Nanobody swaps against a TonB C-terminal sequence

The target was a TonB protein C-terminal sequence from Roseivirga pacifica, possibly a single domain of the protein. Its site combined a strand edge, a helix and the surrounding loops.

Target: MRLHIMFFLLVFIAASCKHSPPQTKNVRVHTSLPPHYPGGTAAWHNHVRSIIYRPKVDGRIYTGVVFLNFLVKTDSTVSDTQVVRGIHPTYDSLAVSILASSGPWVPATEKGQPVDARQAIRIVFPRLK

Starting nanobody: EVQLVESGGGLVQPGGSLRLSCAASGVDLDYFEMGWFRQAPGKGREFVATHIDEDFEYRTNYADSVKGRFTISRDNAGNSVYLQMNSLRAEDTAVYYCLFRDLSFITNPEFYLYWGQGTQVTVSS

This is the structural model for those sequences.
């Protein structure tokens, strides 16, 4: 996970510092688009916050991050959700249900045509502050 | 809708200090990256500093050119980030942009990256 973060930061920094004409990447960008949530960050977090809670399990409340991988289908629905890394089965199940009730998603496209594609997200059960 | 508002730029003499602020609205997040890039006239955007909360670890990263002079910090209660800039030099002259990235989205983070409008910092005698 730490290597992933370091690589991601370096990639973003390098990409942000490069402005080269003529463009070698601009045509390919709009012919292939990944899936995404309409309304972006604000809409997604409004959805999560409207549902999320921290169930007490065997006298304990957990904090942590549930990592999910799922398919965004061309009909804008979520399917085939997998818990890549969880914190507790009860919390993992809640995270899956939050994702399952989300949508509609914007599907990925290839050359302007919708395609099924996978997405990965985190559902955060926050630390005490 | 996520909005970022920078403030605190201005004119300062070499060796002086400025504190930049960036307020994020439209979000209530526990996992995100906030930071600063800068752009001098005729140049591309250059990384300055980031503050990341991921996997219950807080990390800060700085460009080599600002290490020891700049400090990034975050408002504990809100969605604000600050850049304390000390010992300013002429080469620090640039428009400074705040960034916000939603760490909830792993596979296509570019759709969840937001930039402010920028604040001008000018270091001149």
């Amino acid at each position: 996970m730490r290597l992933h973060i370091m690589f991601f930061l370096l990639v973003f920094i390098a990409a942000s510092c490069k402005h080269s004409p003529p463009q070698t990447k601009n045509v390919r960008v709009h012919t292939s688009l990944p899936p995404h949530y309409p309304g972006g960050t604000a809409a997604w977090h409004n959805h999560v916050r409207s549902i999320i809670y921290r169930p007490k399990v065997d006298g304990r409340i957990y904090t942590g991050v549930v990592f999910l991988n799922f398919l965004v289908k061309t009909d804008s629905t979520v399917s085939d959700t997998q818990v890549v890394r969880g914190i507790h089965p009860t919390y993992d199940s809640l995270a899956v249900s939050i994702l399952a009730s989300s949508g509609p998603w914007v599907p990925a496209t290839e050359k302007g045509q919708p395609v099924d594609a996978r997405q990965a997200i985190r559902i955060v059960f926050p630390r005490l502050k | 809708e996520v909005q970022l508002v920078e403030s605190g730029g201005g004119l300062v003499q070499p060796g002086g200090s400025l504190r930049l602020s960036c307020a994020a609205s439209g979000v209530d997040l526990d996992y995100f990256e906030m930071g600063w890039f800068r752009q001098a006239p005729g140049k591309g955007r250059e990384f300055v500093a980031t503050h990341i909360d991921e996997d219950f670890e807080y990390r800060t990263n700085y460009a080599d050119s600002v290490k020891g002079r700049f400090t990034i910090s975050r408002d504990n209660a809100g969605n604000s980030v600050y850049l304390q800039m000390n010992s300013l030099r002429a080469e620090d002259t640039a428009v400074y942009y705040c960034l916000f990235r939603d760490l909830s989205f792993i596979t296509n983070p570019e759709f969840y990256l937001y930039w402010g409008q920028g604040t001008q910092v000018t270091v001149s005698s």

All structures, and all verdicts on whether a swap helped, hurt or left binding alone, were computed rather than measured. Numbering is sequential along each chain.

At the start, the binder's CDR3 paired its backbone with target Ala120 and Arg122, while CDR1 and CDR2 reached the target's C-terminal tail. Each candidate was made from the template, the best design so far, and compared with it. A swap was carried forward only if it improved on the template.

The first candidate carried R101L in CDR3, where Arg101 had no stable target contact. It was predicted to bind more weakly, although the leucine and binder Glu33 both settled against target Leu9. The added contacts did not explain the loss; arginine may have helped organize the binder's own loop.

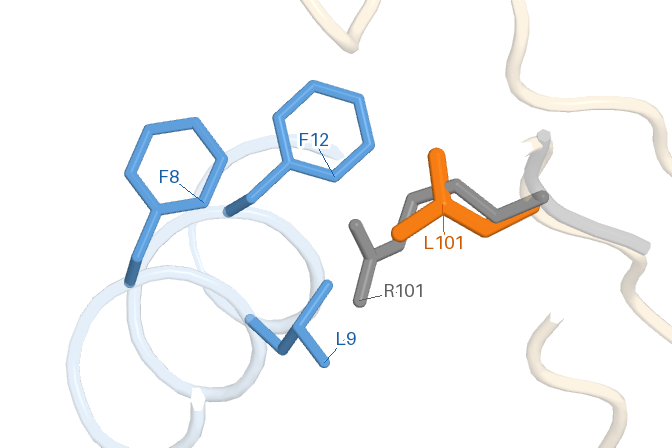
R101L near target Phe8, Leu9 and Phe12, with the old side chain gray, the new one orange and target residues blue. Each close-up shows one of several predicted models, with close polar atoms joined by dashes; a bond that most other predictions lack is treated as absent in the text.

L113Y replaced a CDR3 leucine that had no lasting contact with the target. Predicted binding was about the same. Tyrosine found no partner either, which suggested that the position contributed little to the interface.

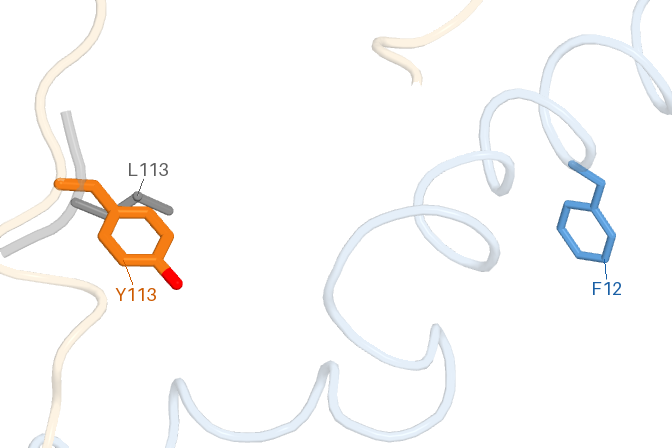
L113Y, shown with target Phe12.

D28K reversed the charge of a CDR1 aspartate that formed a salt bridge with target Arg49. By the model, the candidate was about as likely to bind as the template. Lysine only grazed Arg49, the pose shifted, and binder Asp30 lost its bridge to target Lys129. Neither ion pair appeared essential, perhaps because water competes well for surface charges.

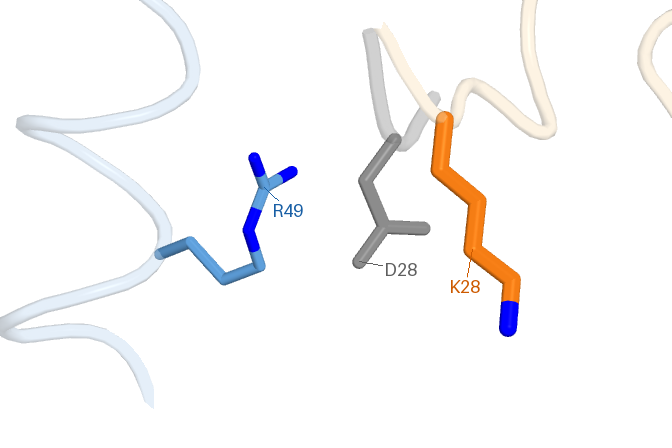
D28K beside target Arg49.

D30K changed the CDR1 aspartate that lay against target Pro126 and paired with target Lys129. The score put it level with the template. Lysine kept the proline contact without the salt bridge. In a shifted pose, binder Tyr31 traded target Val65 for His45, binder Phe32 reached target Thr41, and binder Glu54 replaced Phe56 against target Arg127. These gains and losses may have cancelled.

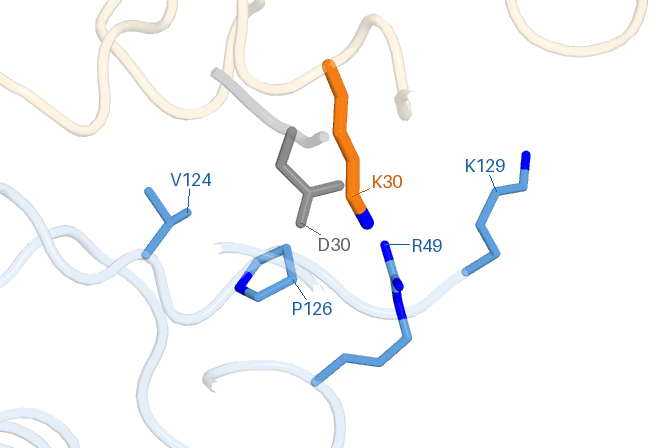
D30K with target Arg49, Val124, Pro126 and Lys129.

Y114P came at the end of CDR3, where Tyr114 rested on target Thr41 and hydrogen-bonded to its side chain and backbone. The candidate was far inferior by the score. No reliable pose was obtained, so its contacts could not be read. Proline restricts the backbone and lacks an amide hydrogen, and it may have distorted the base of the loop.

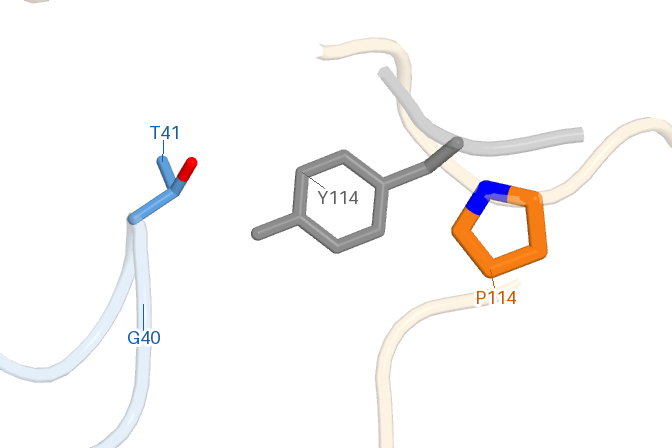
Y114P, shown with target Gly40 and Thr41.

E110K reversed a CDR3 charge at a position that only brushed target Pro34. Predicted binding hardly moved. Lysine lightly touched target Leu33 and Pro34, and binder Thr107 stopped packing against target Gln119. Either charge seemed acceptable at this rim.

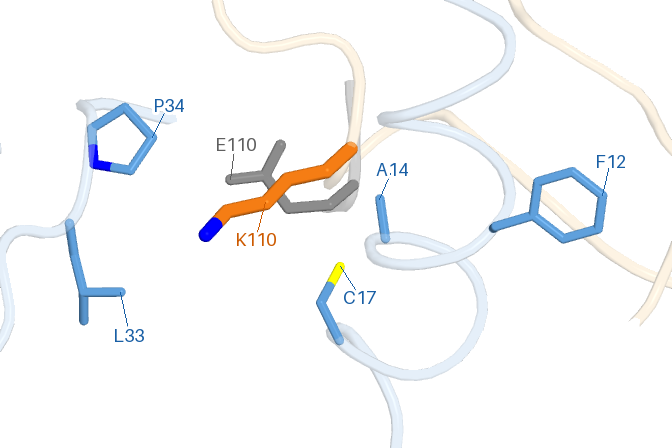
E110K with target Phe12, Ala14, Cys17, Leu33 and Pro34.

Y114D put aspartate in place of the tyrosine that packed and hydrogen-bonded at target Thr41. The model rated it about as likely to bind as the template. Aspartate made no persistent contact. As the pose shifted, binder Val2, Phe56 and Asn108 lost contacts, while binder Thr107 gained a backbone hydrogen bond to target Gln119. The tyrosine's contacts thus looked dispensable, pointing to the backbone as the likelier problem with proline.

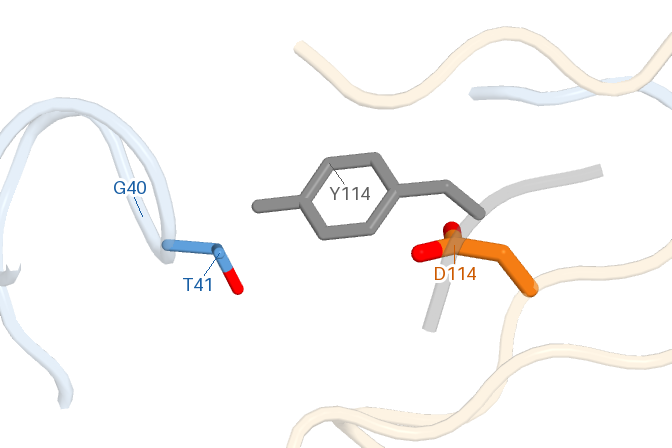
Y114D, shown with target Gly40 and Thr41.

Y112G removed a CDR3 side chain that lay over target Gly40 and hydrogen-bonded to the backbone of target Tyr37. Weaker binding was predicted. Glycine barely reached target Thr41, and binder Phe105 moved against target Gly40 and Thr41 in an altered pose. That apparently did not replace the tyrosine's fit, and glycine may also have loosened the loop.

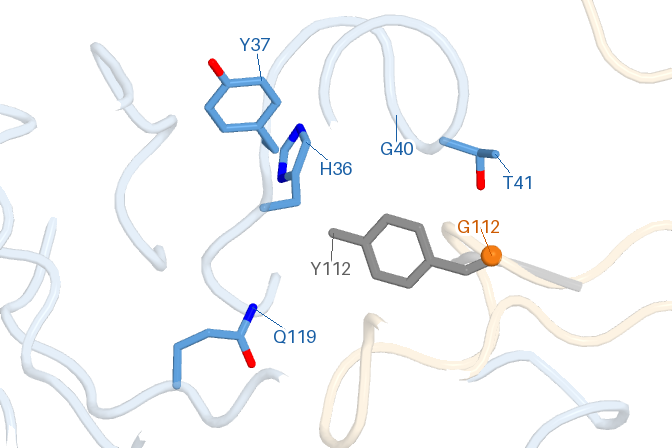
Y112G among target His36, Tyr37, Gly40, Thr41 and Gln119.

F56R changed a CDR2 phenylalanine that leaned on target Gly64 and Arg127. The candidate was predicted to bind more tightly and became the template. Arg56 lay along target Arg127 and formed hydrogen bonds involving the backbones of both residues, despite their like charges. With the pose shifted, binder Asp55 engaged target Pro126 and Arg127, binder Phe37 met target Phe8, and binder Asp30 lost its salt bridge. The new bonds to the tail probably outweighed any repulsion.

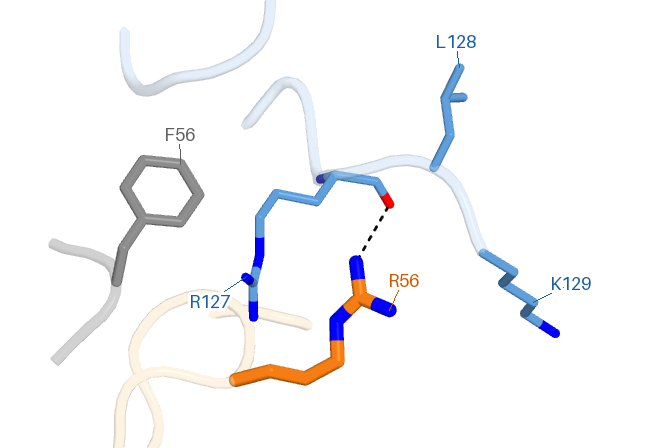
F56R with target Arg127, Leu128 and Lys129, the old binder laid onto the new pose.

G26Y added a large side chain in CDR1, where Gly26 just touched target Ala42. By the score, it was comparable to the F56R template. Tyrosine covered target Thr41 and Ala42 and hydrogen-bonded to target Arg49, but the pose moved and the binder's framework lost contacts with target His4 and Phe8. Gains on one side may have been paid for on the other.

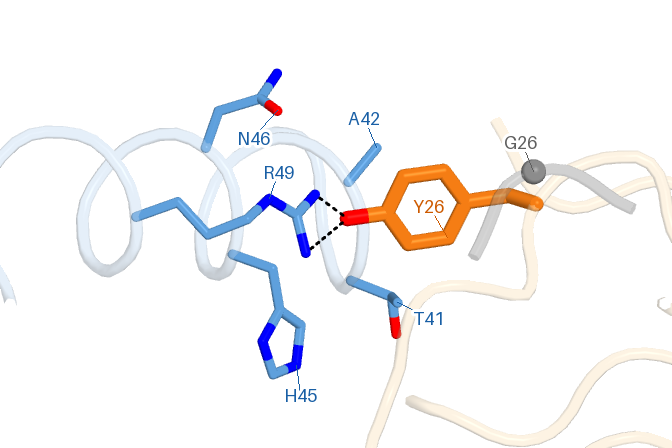
G26Y near target Thr41, Ala42, His45, Asn46 and Arg49.

S104W replaced a CDR3 serine that hydrogen-bonded to target His45 and paired backbone to backbone with target Arg122. This candidate was superior by the score, and the swap joined F56R in the template. Tryptophan kept the backbone bond and lay between the target's helix (Trp44, His45, Val48) and strand (Arg122, Ile123, Val124). Its broad ring likely filled a largely nonpolar groove that serine was too small to occupy.

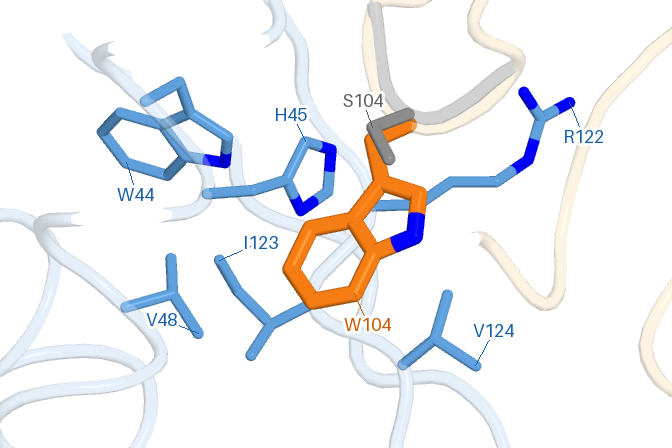
S104W with target Trp44, His45, Val48, Arg122, Ile123 and Val124.

E57S removed a CDR2 charge that was only marginally in contact with target Arg127. Predicted binding stayed close to that of the new template. Serine was equally peripheral, and binder Arg56 gained a backbone hydrogen bond to that arginine. The glutamate had probably contributed little, despite the opposite charge nearby.

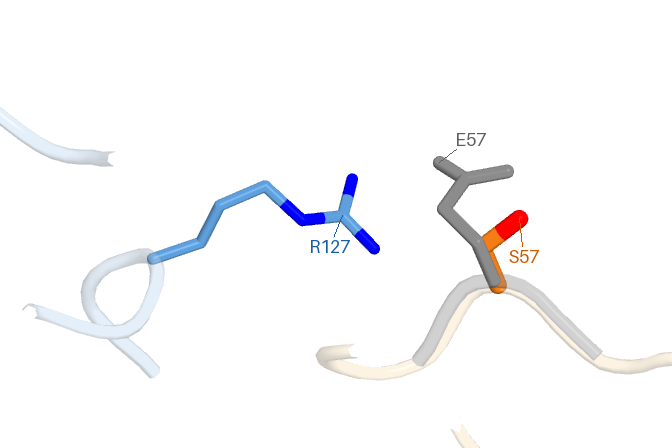
E57S beside target Arg127.

R101K exchanged one basic residue for another at a CDR3 position that now skimmed target Phe8. The modelled likelihood of binding was essentially unchanged. Lysine held no steady contact, and the shifted pose brought binder Asp30 against target Val124. Set beside the leucine result on the earlier template, this suggested that a charged or polar side chain mattered more here than touching the target.

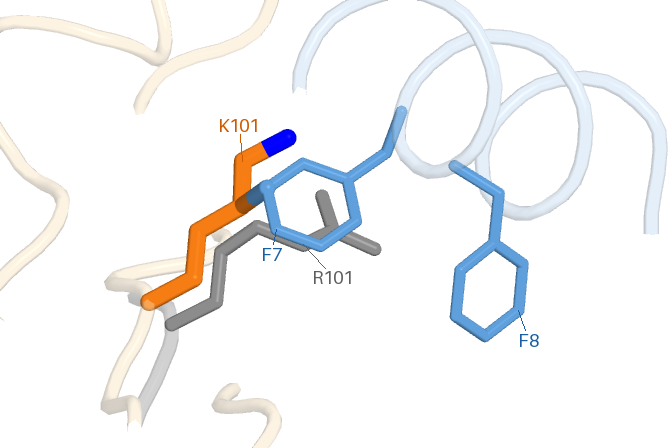
R101K near target Phe7 and Phe8.

L103F enlarged a CDR3 leucine whose contact was a hydrogen bond from its backbone to target Arg122. The candidate was predicted to bind much more weakly. Phenylalanine kept that bond and reached target His4, but the pose changed. Binder Leu29 left target His45 and binder Arg56 lost its bond to target Leu128, although binder Asp28 and Asp102 gained contacts. These exchanges hardly explained so large a drop; the ring may have disturbed the packing of CDR3 itself.

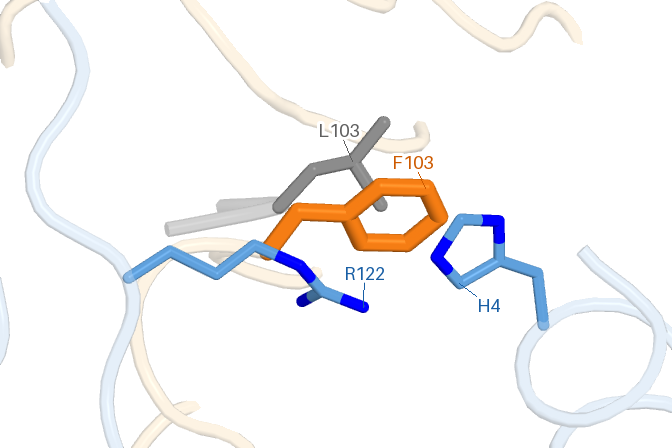
L103F with target His4 and Arg122.

T50Y altered a CDR2 threonine with no regular target partner. By the model, this candidate was far less likely to bind. Tyrosine made no stable target contact either, yet the binder shifted: its Val2, Leu29 and Asp30 came off target Thr41, His45 and Pro126, respectively, while its Phe32 and Arg56 found new packing. The effect was presumably indirect, with the bulky ring crowding neighboring binder loops.

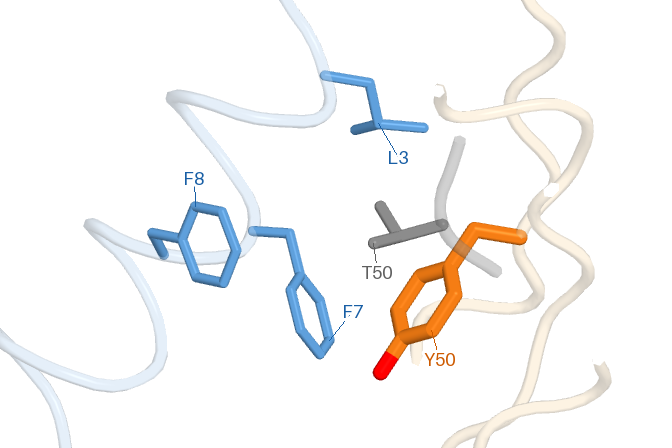
T50Y, shown with target Leu3, Phe7 and Phe8.

D55P replaced a CDR2 aspartate that sat against target Pro126 and Arg127, forming a salt bridge with the arginine and a hydrogen bond to its backbone. The result was inferior by the score. Proline touched target Val65 instead, and in the changed pose binder Arg56 lost its hydrogen bonds to target Arg127 and Leu128. Removing the carboxylate, stiffening the loop, or both probably undid the hold on the tail.

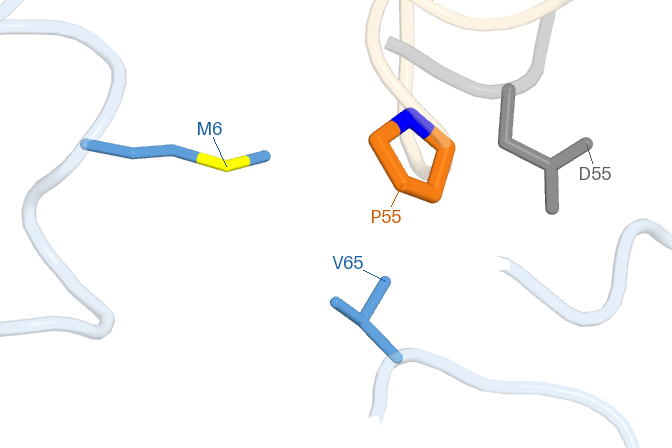
D55P with target Met6 and Val65, the old binder laid onto the new pose.

F111L trimmed a CDR3 phenylalanine that rested against target Pro34 and His36. Binding was predicted to be much the same. Leucine made only glancing contact with that loop, and the pose shifted. Binder Thr107 and Asn108 lost hydrogen bonds while binder Arg56 gained one. The aromatic ring appeared to be optional.

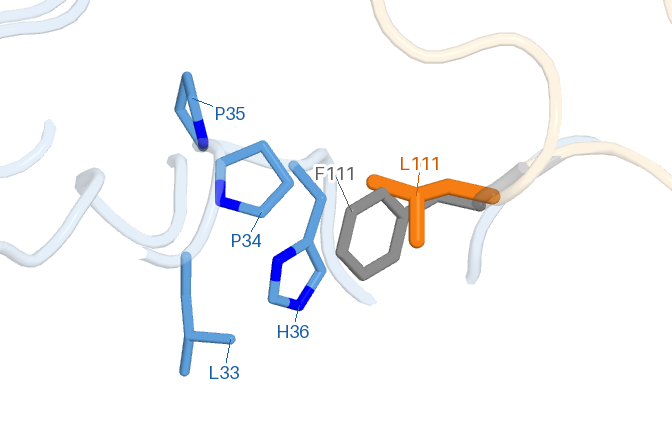
F111L along target Leu33, Pro34, Pro35 and His36.

T107S removed a methyl group from a CDR3 threonine that hydrogen-bonded to target Gln119 and both packed and bonded with target Ala120. The score did not separate it from the template. Serine, in a shifted pose, kept the bonds to the Ala120 backbone and lay against Gln119 without bonding to it. The retained strand pairing was probably what counted.

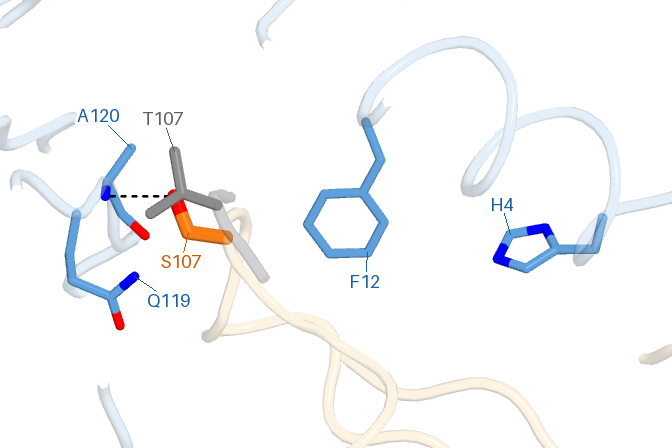
T107S with target His4, Phe12, Gln119 and Ala120.

The best design overall was F56R+S104W. It was far superior to the starting nanobody by the score, and its interface was predicted with confidence.

Final nanobody: EVQLVESGGGLVQPGGSLRLSCAASGVDLDYFEMGWFRQAPGKGREFVATHIDEDREYRTNYADSVKGRFTISRDNAGNSVYLQMNSLRAEDTAVYYCLFRDLWFITNPEFYLYWGQGTQVTVSS

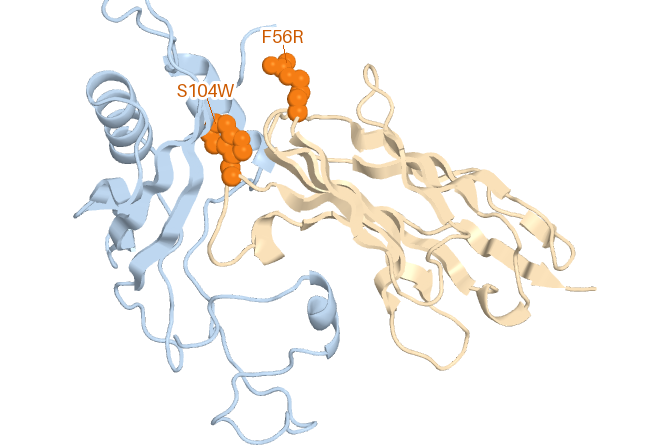
The final complex, with the target pale blue, the binder pale orange and the side chains changed by F56R+S104W as orange spheres.

The predictions favored a binder whose CDR3, from Leu103 to Thr107, ran along the target strand at Ala120 and Arg122. A large aromatic at binder position 104 suited the groove between helix and strand, beside the hydrophobic Phe105 and Ile106, which were never varied. Binder Tyr112 supplied a ring and a hydrogen bond at target Tyr37 and Gly40. At the target's tail, the favored side chains were polar ones able to bond to its backbone, as binder Asp55 and Arg56 did.

The predictions disfavored proline at binder positions 55 and 114, glycine at 112, aromatic bulk at 50 and 103, and leucine in place of a basic residue at 101. Charge reversals at binder positions 28, 30 and 110 were tolerated without gain, and extra contacts alone did not ensure tighter predicted binding.